Interviewer: This site on PhoB, the phosphate regulon transcriptional regulatory protein from Anaeromyxobacter, mixes charged side chains with greasy patches. How can a nanobody cover the grease without leaving buried charges unpaired?

The target: MGASGSRAGLRIVVIDDDADLRELLVEVLRRMGHAVIGLPAQAGVFQLADLPPADVWVVDHRLPGRLGGEVIRAVHDAPSRHHPVLVGMSGDEHAEEAFRRAGADVFLRKPFEPARLVAAIEAALARRRAAS

The starting nanobody: EVQLVESGGGLVQPGGSLRLSCAASGFTFSSYSMGWFRQAPGQEREFVAWISHSAKYTYYSDSAKGRFTISRDNAKNTVYLQMNSLKPEDTGVYFCAKADYSPGTWNGGFSWGQGTQVTVSS

Structure prediction before any mutation:
């Protein structure tokens, strides 16, 4: 049973160079009540320190100039009182091990229904709360 | 200046169909996702349908799924909403919306048109 009315949703960052998929995930998650930032994976300076703390990061494996595991590692290693849920996604199932070594909590093989991402996030958060 | 002009609304009997159009100008249309929202009197504006900038993906509210189809023509800078099997509860002002997914903000929003009235008489 969820709390009525006044509880803020999660803050979620989505990083993917596929603008259509990025926009879909952002819209779905926002319609579910979350605050969501979508970031393109195009070449250029990407500065994690300039973003407010997030509850969840969803990161594509292949980004211009780097792999998604590098982003996951950077977020995983950043100083924090608690670590966000880290989700890797790729059309290449061989990326799963790279994401796991980087510290991802979840790997989703594309294509996947947005509901599967939602369920994976909720399960990962529940595991973290139970372990704290 | 972003301009969104809706048309195609009107009075229709239950079970009927309407096709809404939204002519867009003042921005690079093919670079932005578009949507349709509606508002009945005394109600909050509610999401109806969304389409990604290239039309690769669509997303619908539960009430619209199966009855409404969003589409776009990037050559004509136009987004459409085909509404079939209309019901009295579909009555309201329908707004075209341009998605604003600004980087670095948690709460992106939409730019809105003026709306077109849809009335489904019982």
């Amino acid at each position: 049973m969820g709390a009525s009315g006044s509880r803020a949703g999660l803050r979620i960052v989505v990083i993917d160079d596929d603008a259509d998929l990025r926009e879909l995930l952002v819209e779905v998650l926002r319609r579910m009540g979350h605050a969501v930032i979508g970031l393109p994976a195009q070449a250029g300076v990407f500065q994690l320190a300039d973003l407010p703390p997030a509850d969840v990061w969803v990161v594509d494996h292949r980004l211009p100039g780097r792999l998604g595991g590098e982003v996951i590692r950077a977020v995983h290693d950043a100083p924090s009182r608690h670590h966000p849920v880290l989700v890797g996604m790729s059309g290449d199932e061989h990326a799963e091990e790279a994401f796991r070594r980087a510290g991802a909590d979840v790997f989703l093989r594309k294509p996947f229904e947005p509901a599967r991402l939602v369920a994976a996030i909720e399960a990962a958060l529940a595991r973290r709360r139970a372990a704290s | 200046e972003v301009q969104l002009v809706e048309s195609g609304g009107g009075l229709v009997q239950p079970g009927g169909s309407l096709r809404l159009s939204c002519a867009a100008s003042g921005f690079t249309f093919s670079s932005y996702s578009m949507g349709w929202f509606r508002q009945a009197p005394g109600q909050e504006r509610e999401f109806v349908a969304w389409i990604s900038h290239s039309a690769k993906y669509t997303y619908y509210s539960d009430s619209a799924k199966g009855r409404f189809t969003i589409s776009r023509d990037n050559a004509k800078n136009t987004v459409y909403l085909q509404m079939n099997s209309l019901k009295p509860e579909d009555t309201g002002v329908y707004f075209c919306a341009k998605a604003d997914y600004s980087p670095g903000t948690w709460n992106g929003g939409f730019s809105w048109g003026q709306g077109t009235q849809v009335t489904v008489s019982s």

Designer: We can compare replacements, numbering each chain sequentially rather than by an antibody scheme. All structures and changes in binding here are computed, not measured.

Interviewer: The binder's Ser54, in CDR2, hydrogen-bonds to the target's Asp20. Where does S54K stand against the starting design?

Designer: Behind it in predicted binding, with no reliable pose. Despite its complementary charge, lysine is probably too long to reproduce serine's close bonding.

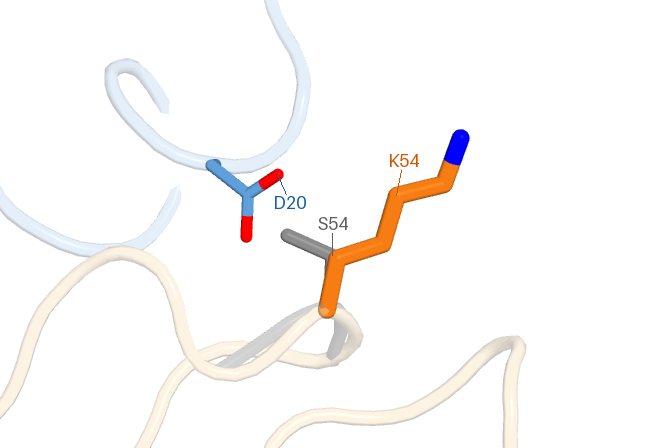
S54K overlaid on the earlier pose near Asp20, with the old side chain gray, the new one orange and target residues blue. These views use one predicted model apiece and draw its polar contacts as dashes; the description keeps to bonds found in a majority of the models.

Interviewer: My budget covers only improvements. Does Y101M qualify? Tyr101 in CDR3 rests against the target's Glu23 and Val26 and hydrogen-bonds to Glu27.

Designer: It doesn't; predicted binding goes down. The placement is uncertain, but losing both ring and hydroxyl is a plausible cause.

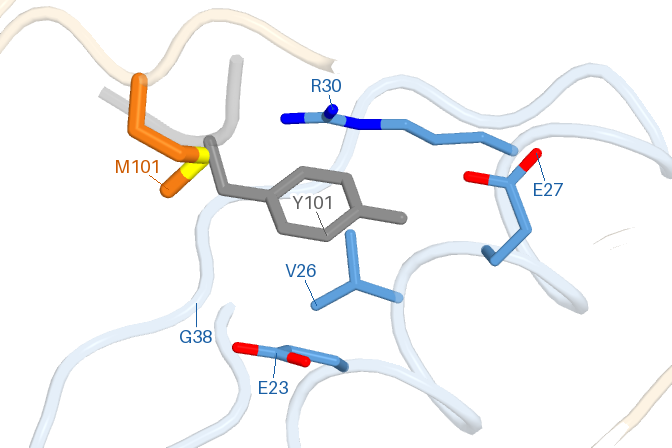
Y101M on the earlier pose, beside target Glu23, Val26 and Glu27.

Interviewer: Ser52 in CDR2 touches and hydrogen-bonds to the target's Asp20. Could S52R give a tighter hold?

Designer: No, a looser hold is predicted, without a dependable structure. Arginine may not fit where serine sits.

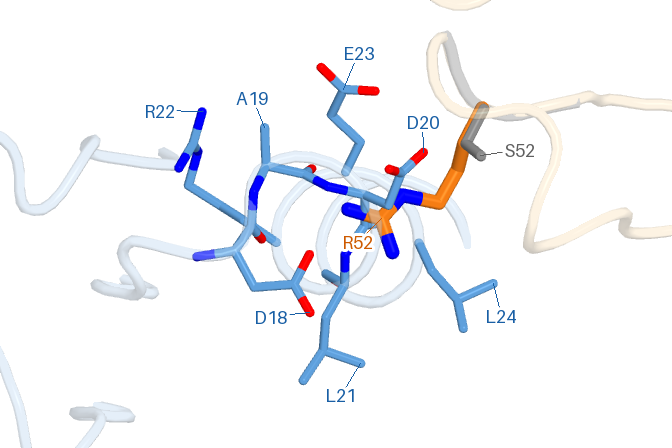
S52R on the earlier pose, near target Asp20, Glu23 and Leu24.

Interviewer: Gly108 in CDR3 only grazes the target's Arg30. Where does G108W stand?

Designer: Behind the running best, as modelled. No clear pose emerges; the bulky indole may crowd the loop.

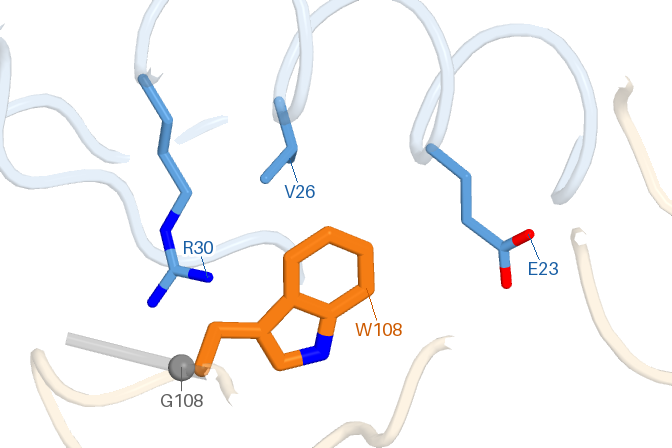
G108W with target Glu23, Val26 and Arg30.

Interviewer: Trp106 in CDR3 lies across the target's strand residues Arg11 to Val13 and Ala35 to Ile37, plus Pro52, and pairs backbones with Val36. Does W106L earn a place in the budget?

Designer: It doesn't; computed binding falls and the pose is unresolved. Leucine is greasy but probably covers too little of this broad patch.

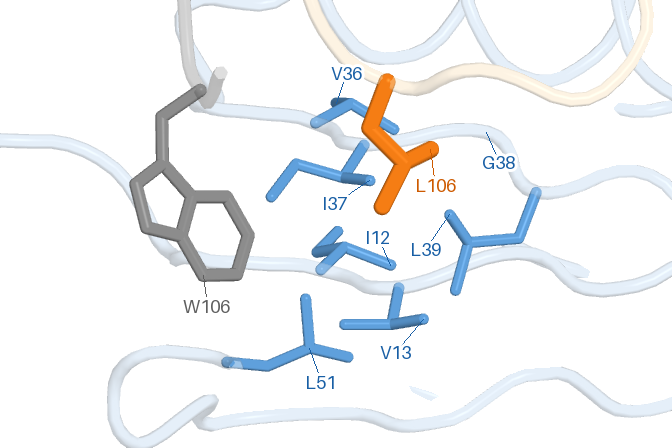
W106L on the earlier pose, by target Val13, Val36 and Ile37.

Interviewer: Tyr57 in CDR2 leans on the target's Asp20, Leu21 and Leu24. Could Y57L tighten the grip?

Designer: No, the predicted grip loosens. Without a trustworthy pose, I can only suggest that a flat ring suits this helix surface better than a branched chain.

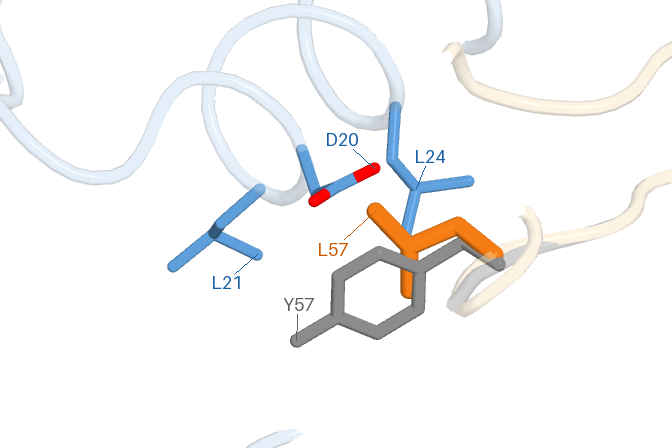
Y57L on the earlier pose, against target Asp20, Leu21 and Leu24.

Interviewer: Where does Y59V+G108Y rank? Tyr59 in CDR2 meets the target's Val28 and Arg31, while the binder's Gly108 skims target Arg30.

Designer: Behind the running best in the prediction, with no settled placement. Lost packing at 59 or added bulk at 108 could be responsible.

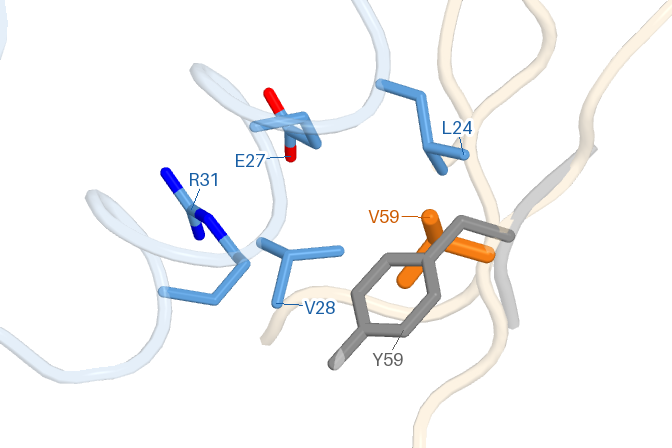
Y59V with target Val28 and Arg31.

Interviewer: In CDR2, His53 touches the target's Ala19 and Asp20 and hydrogen-bonds to Glu23, while Ser54 bonds to that same aspartate. Does H53F+S54Q qualify?

Designer: It doesn't; expected binding drops, and the geometry is uncertain. Either replacement could disturb the bonding to these acids.

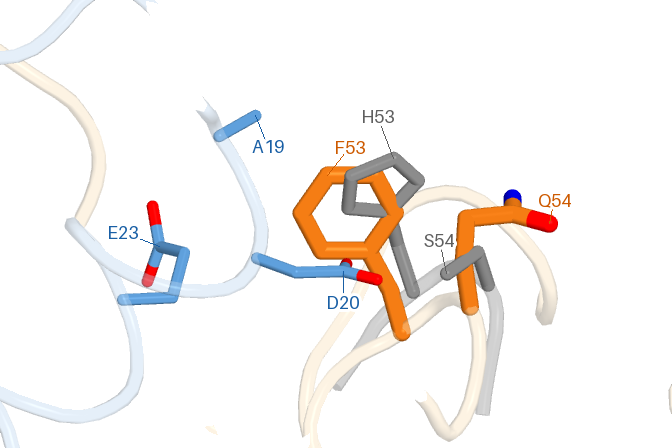
H53F+S54Q with target Ala19, Asp20 and Glu23.

Interviewer: Could W106R, replacing the indole spread over the target's strands, hold more tightly?

Designer: No, the modelled hold is looser, with no convincing pose. A positive charge probably suits neither the nonpolar patch nor the target's nearby Arg11.

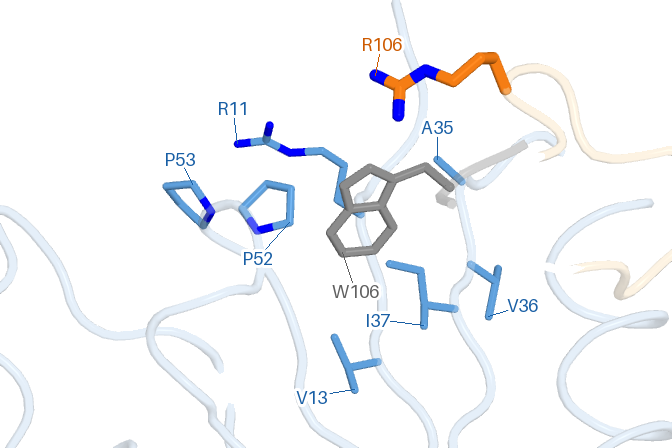
W106R on the earlier pose, near target Arg11, Val13 and Ile37.

Interviewer: Y57G removes the ring lying on the target's Asp20, Leu21 and Leu24. Where does that stand?

Designer: Behind the running best, by prediction. The pose is unclear, but glycine presumably gives up that packing and may slacken the loop.

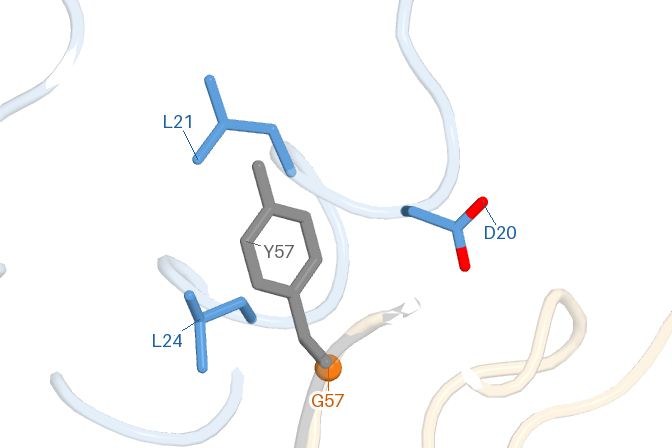
Y57G on the earlier pose, beside target Asp20, Leu21 and Leu24.

Interviewer: Phe110 in CDR3 just brushes the target's Glu27 and Arg31. Is F110Y worth the budget?

Designer: It qualifies; predicted binding rises sharply, making this the running best. Tyr110 hydrogen-bonds to Glu27, although the binder's His53 loses its bond to target Glu23. The added hydroxyl likely gives the carboxylate a partner that phenylalanine cannot supply.

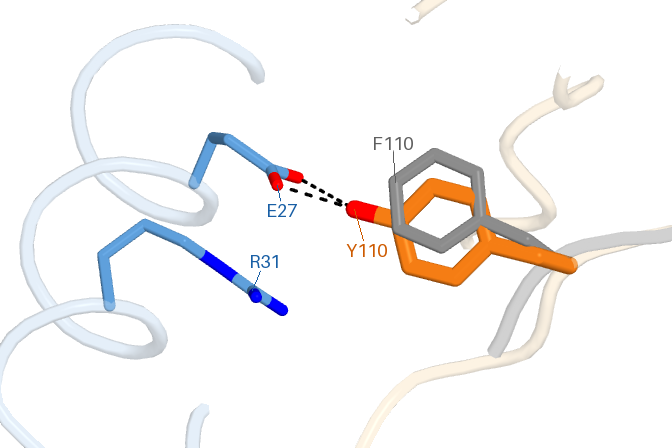
F110Y with target Glu27 and Arg31.

Interviewer: With Tyr110 kept, could S52K tighten the hold? It replaces a serine bonded to the target's Asp20.

Designer: No, a far looser hold is predicted, with no credible placement. As with arginine, length probably outweighs any charge attraction.

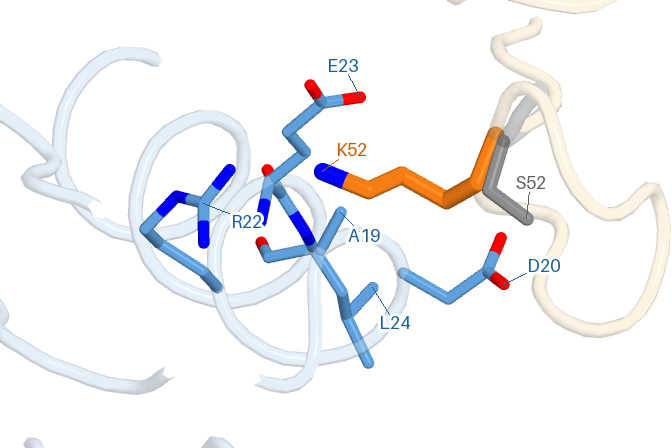
S52K on the earlier pose, near target Asp20 and Glu23.

Interviewer: And where does S54T stand, changing the other serine bonded to the target's Asp20?

Designer: About level with the running best in predicted binding, so serine stays. Threonine preserves the hydrogen bonds and adds packing against Asp20, suggesting that a short side chain with a hydroxyl is what matters.

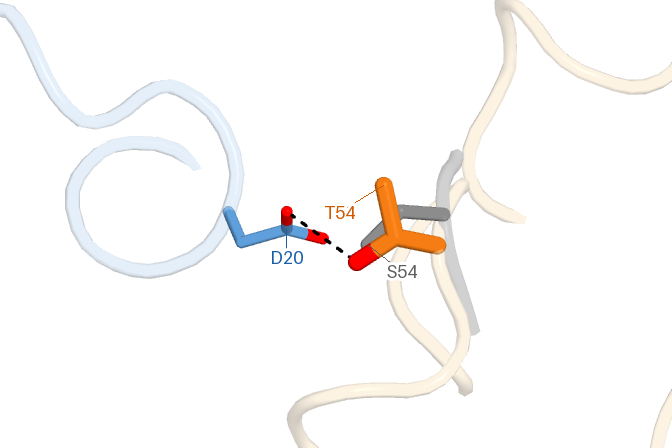
S54T with target Asp20.

Interviewer: The binder's Trp106 covers the strands, now with backbone hydrogen bonds to target Arg30 and Val36. Its neighbour Asn107 scarcely reaches target Arg30 and Ala35. Does W106F+N107I qualify?

Designer: It doesn't; computed binding falls steeply. Phe106 touches the same patch without those bonds, and Ile107 only grazes Arg30. The binder's Thr105 also loses its bond to Arg30, and target Glu23 trades contact with Tyr101 for His53. CDR3 may sit less well, but neither replacement can be blamed alone.

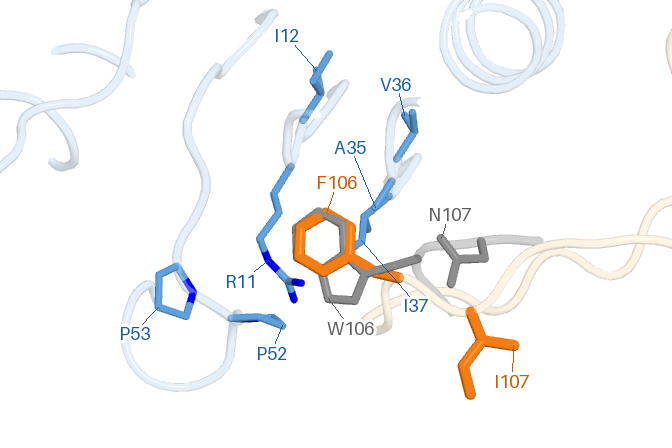
W106F+N107I with target Arg11, Ala35, Val36 and Ile37.

Interviewer: In CDR3, Gly104 lightly touches the target's Ile37, as Gly108 does its Arg30. Could G104Q+G108P give a tighter hold?

Designer: Yes, a tighter predicted hold, and both carry forward. Pro108 nestles against Arg30 with a backbone hydrogen bond, while Gln104 makes no lasting contact. The binder's Tyr110 gains a bond to target Arg31, though Thr105 loses its bond to Arg30 and His53 leaves target Ala19. Replacing the glycines may stiffen the loop helpfully, but the credit cannot be divided.

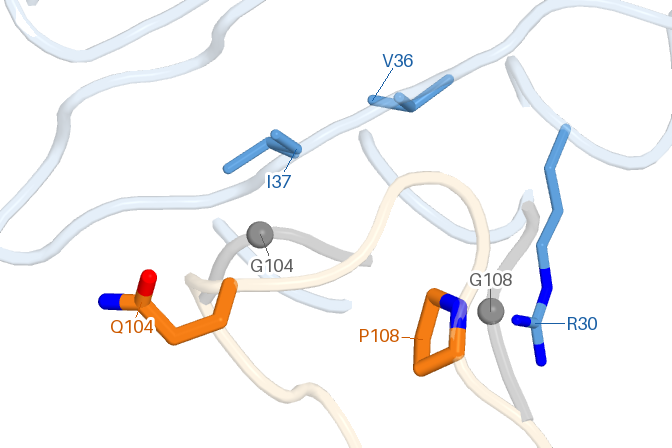
G104Q+G108P with target Arg30, Val36 and Ile37.

Interviewer: Where does Y101M+W106R stand? The binder's Tyr101 meets target Glu23, Val26 and Glu27, bonding to the last, and Trp106 still covers the strands.

Designer: Far behind the running best, as computed, and without a reliable pose. Each replacement is also unfavorable alone, and together they probably weaken packing on both helix and strands.

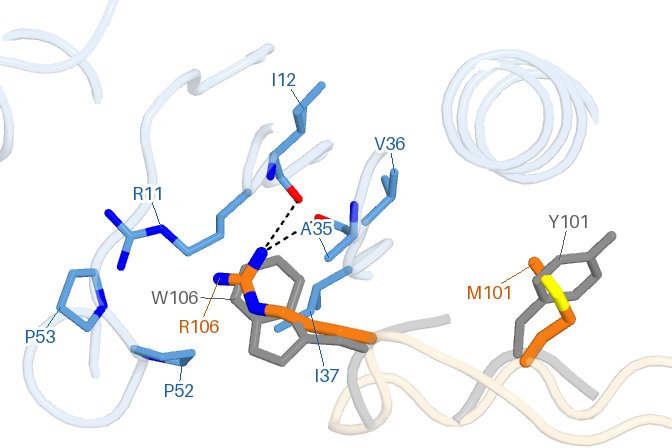
Y101M+W106R on the earlier pose, with target Arg11, Val36 and Ile37.

Interviewer: Ser33 in CDR1 hydrogen-bonds to the target's Glu23. Does S33V make the budget?

Designer: It qualifies; predicted binding goes up, and valine stays. Val33 gives up the bond and presses against the target's Glu23, Leu24 and Glu27. The binder's Ser52 and His53 gain helix contacts, while Trp50 and Lys56 lose some. Valine probably fits well against the leucine and the glutamates' carbon stems.

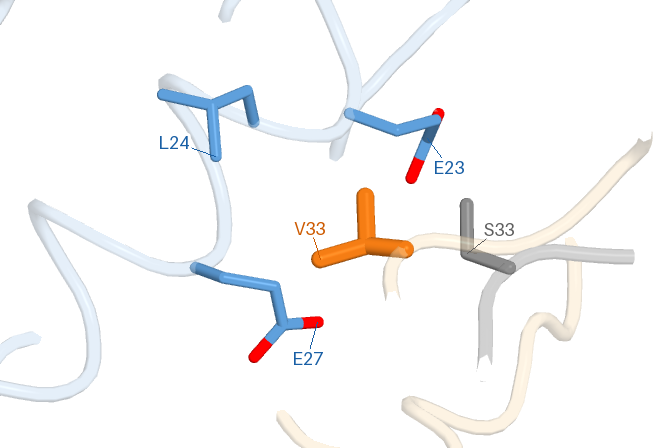
S33V with target Glu23, Leu24 and Glu27.

Interviewer: Which design ranks best overall?

Designer: S33V+G104Q+G108P+F110Y, predicted to bind far better than the start, with a confidently modelled interface.

Its sequence: EVQLVESGGGLVQPGGSLRLSCAASGFTFSSYVMGWFRQAPGQEREFVAWISHSAKYTYYSDSAKGRFTISRDNAKNTVYLQMNSLKPEDTGVYFCAKADYSPQTWNPGYSWGQGTQVTVSS

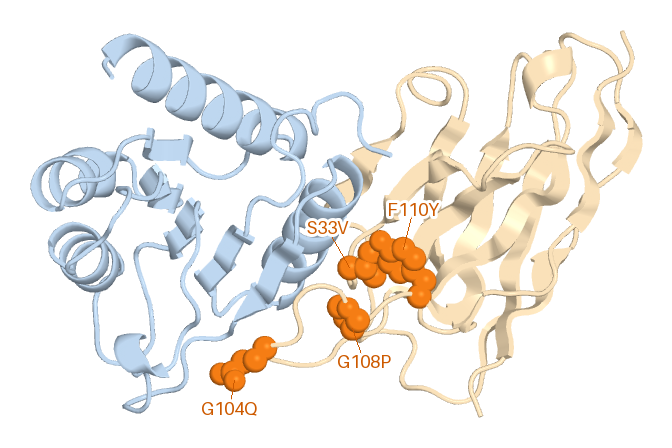
The whole final complex, with the target pale blue, the binder pale orange and side chains differing from the start as orange spheres.

Interviewer: So what does this target want from a binder?

Designer: Along the helix, the predictions favor short hydroxyl side chains at binder positions 52 and 54 for the target's Asp20, valine at 33, and tyrosines at 57 and 101. The clearest gain comes from tyrosine at 110, which pairs with target Glu27 and Arg31. On the strands they favor tryptophan at 106, in a loop carrying Gln104 and Pro108 together.

They argue against long positive side chains at 52 or 54, however inviting the nearby acids look, against large aromatics at 108, and against giving up the rings at 57, 101 or 106.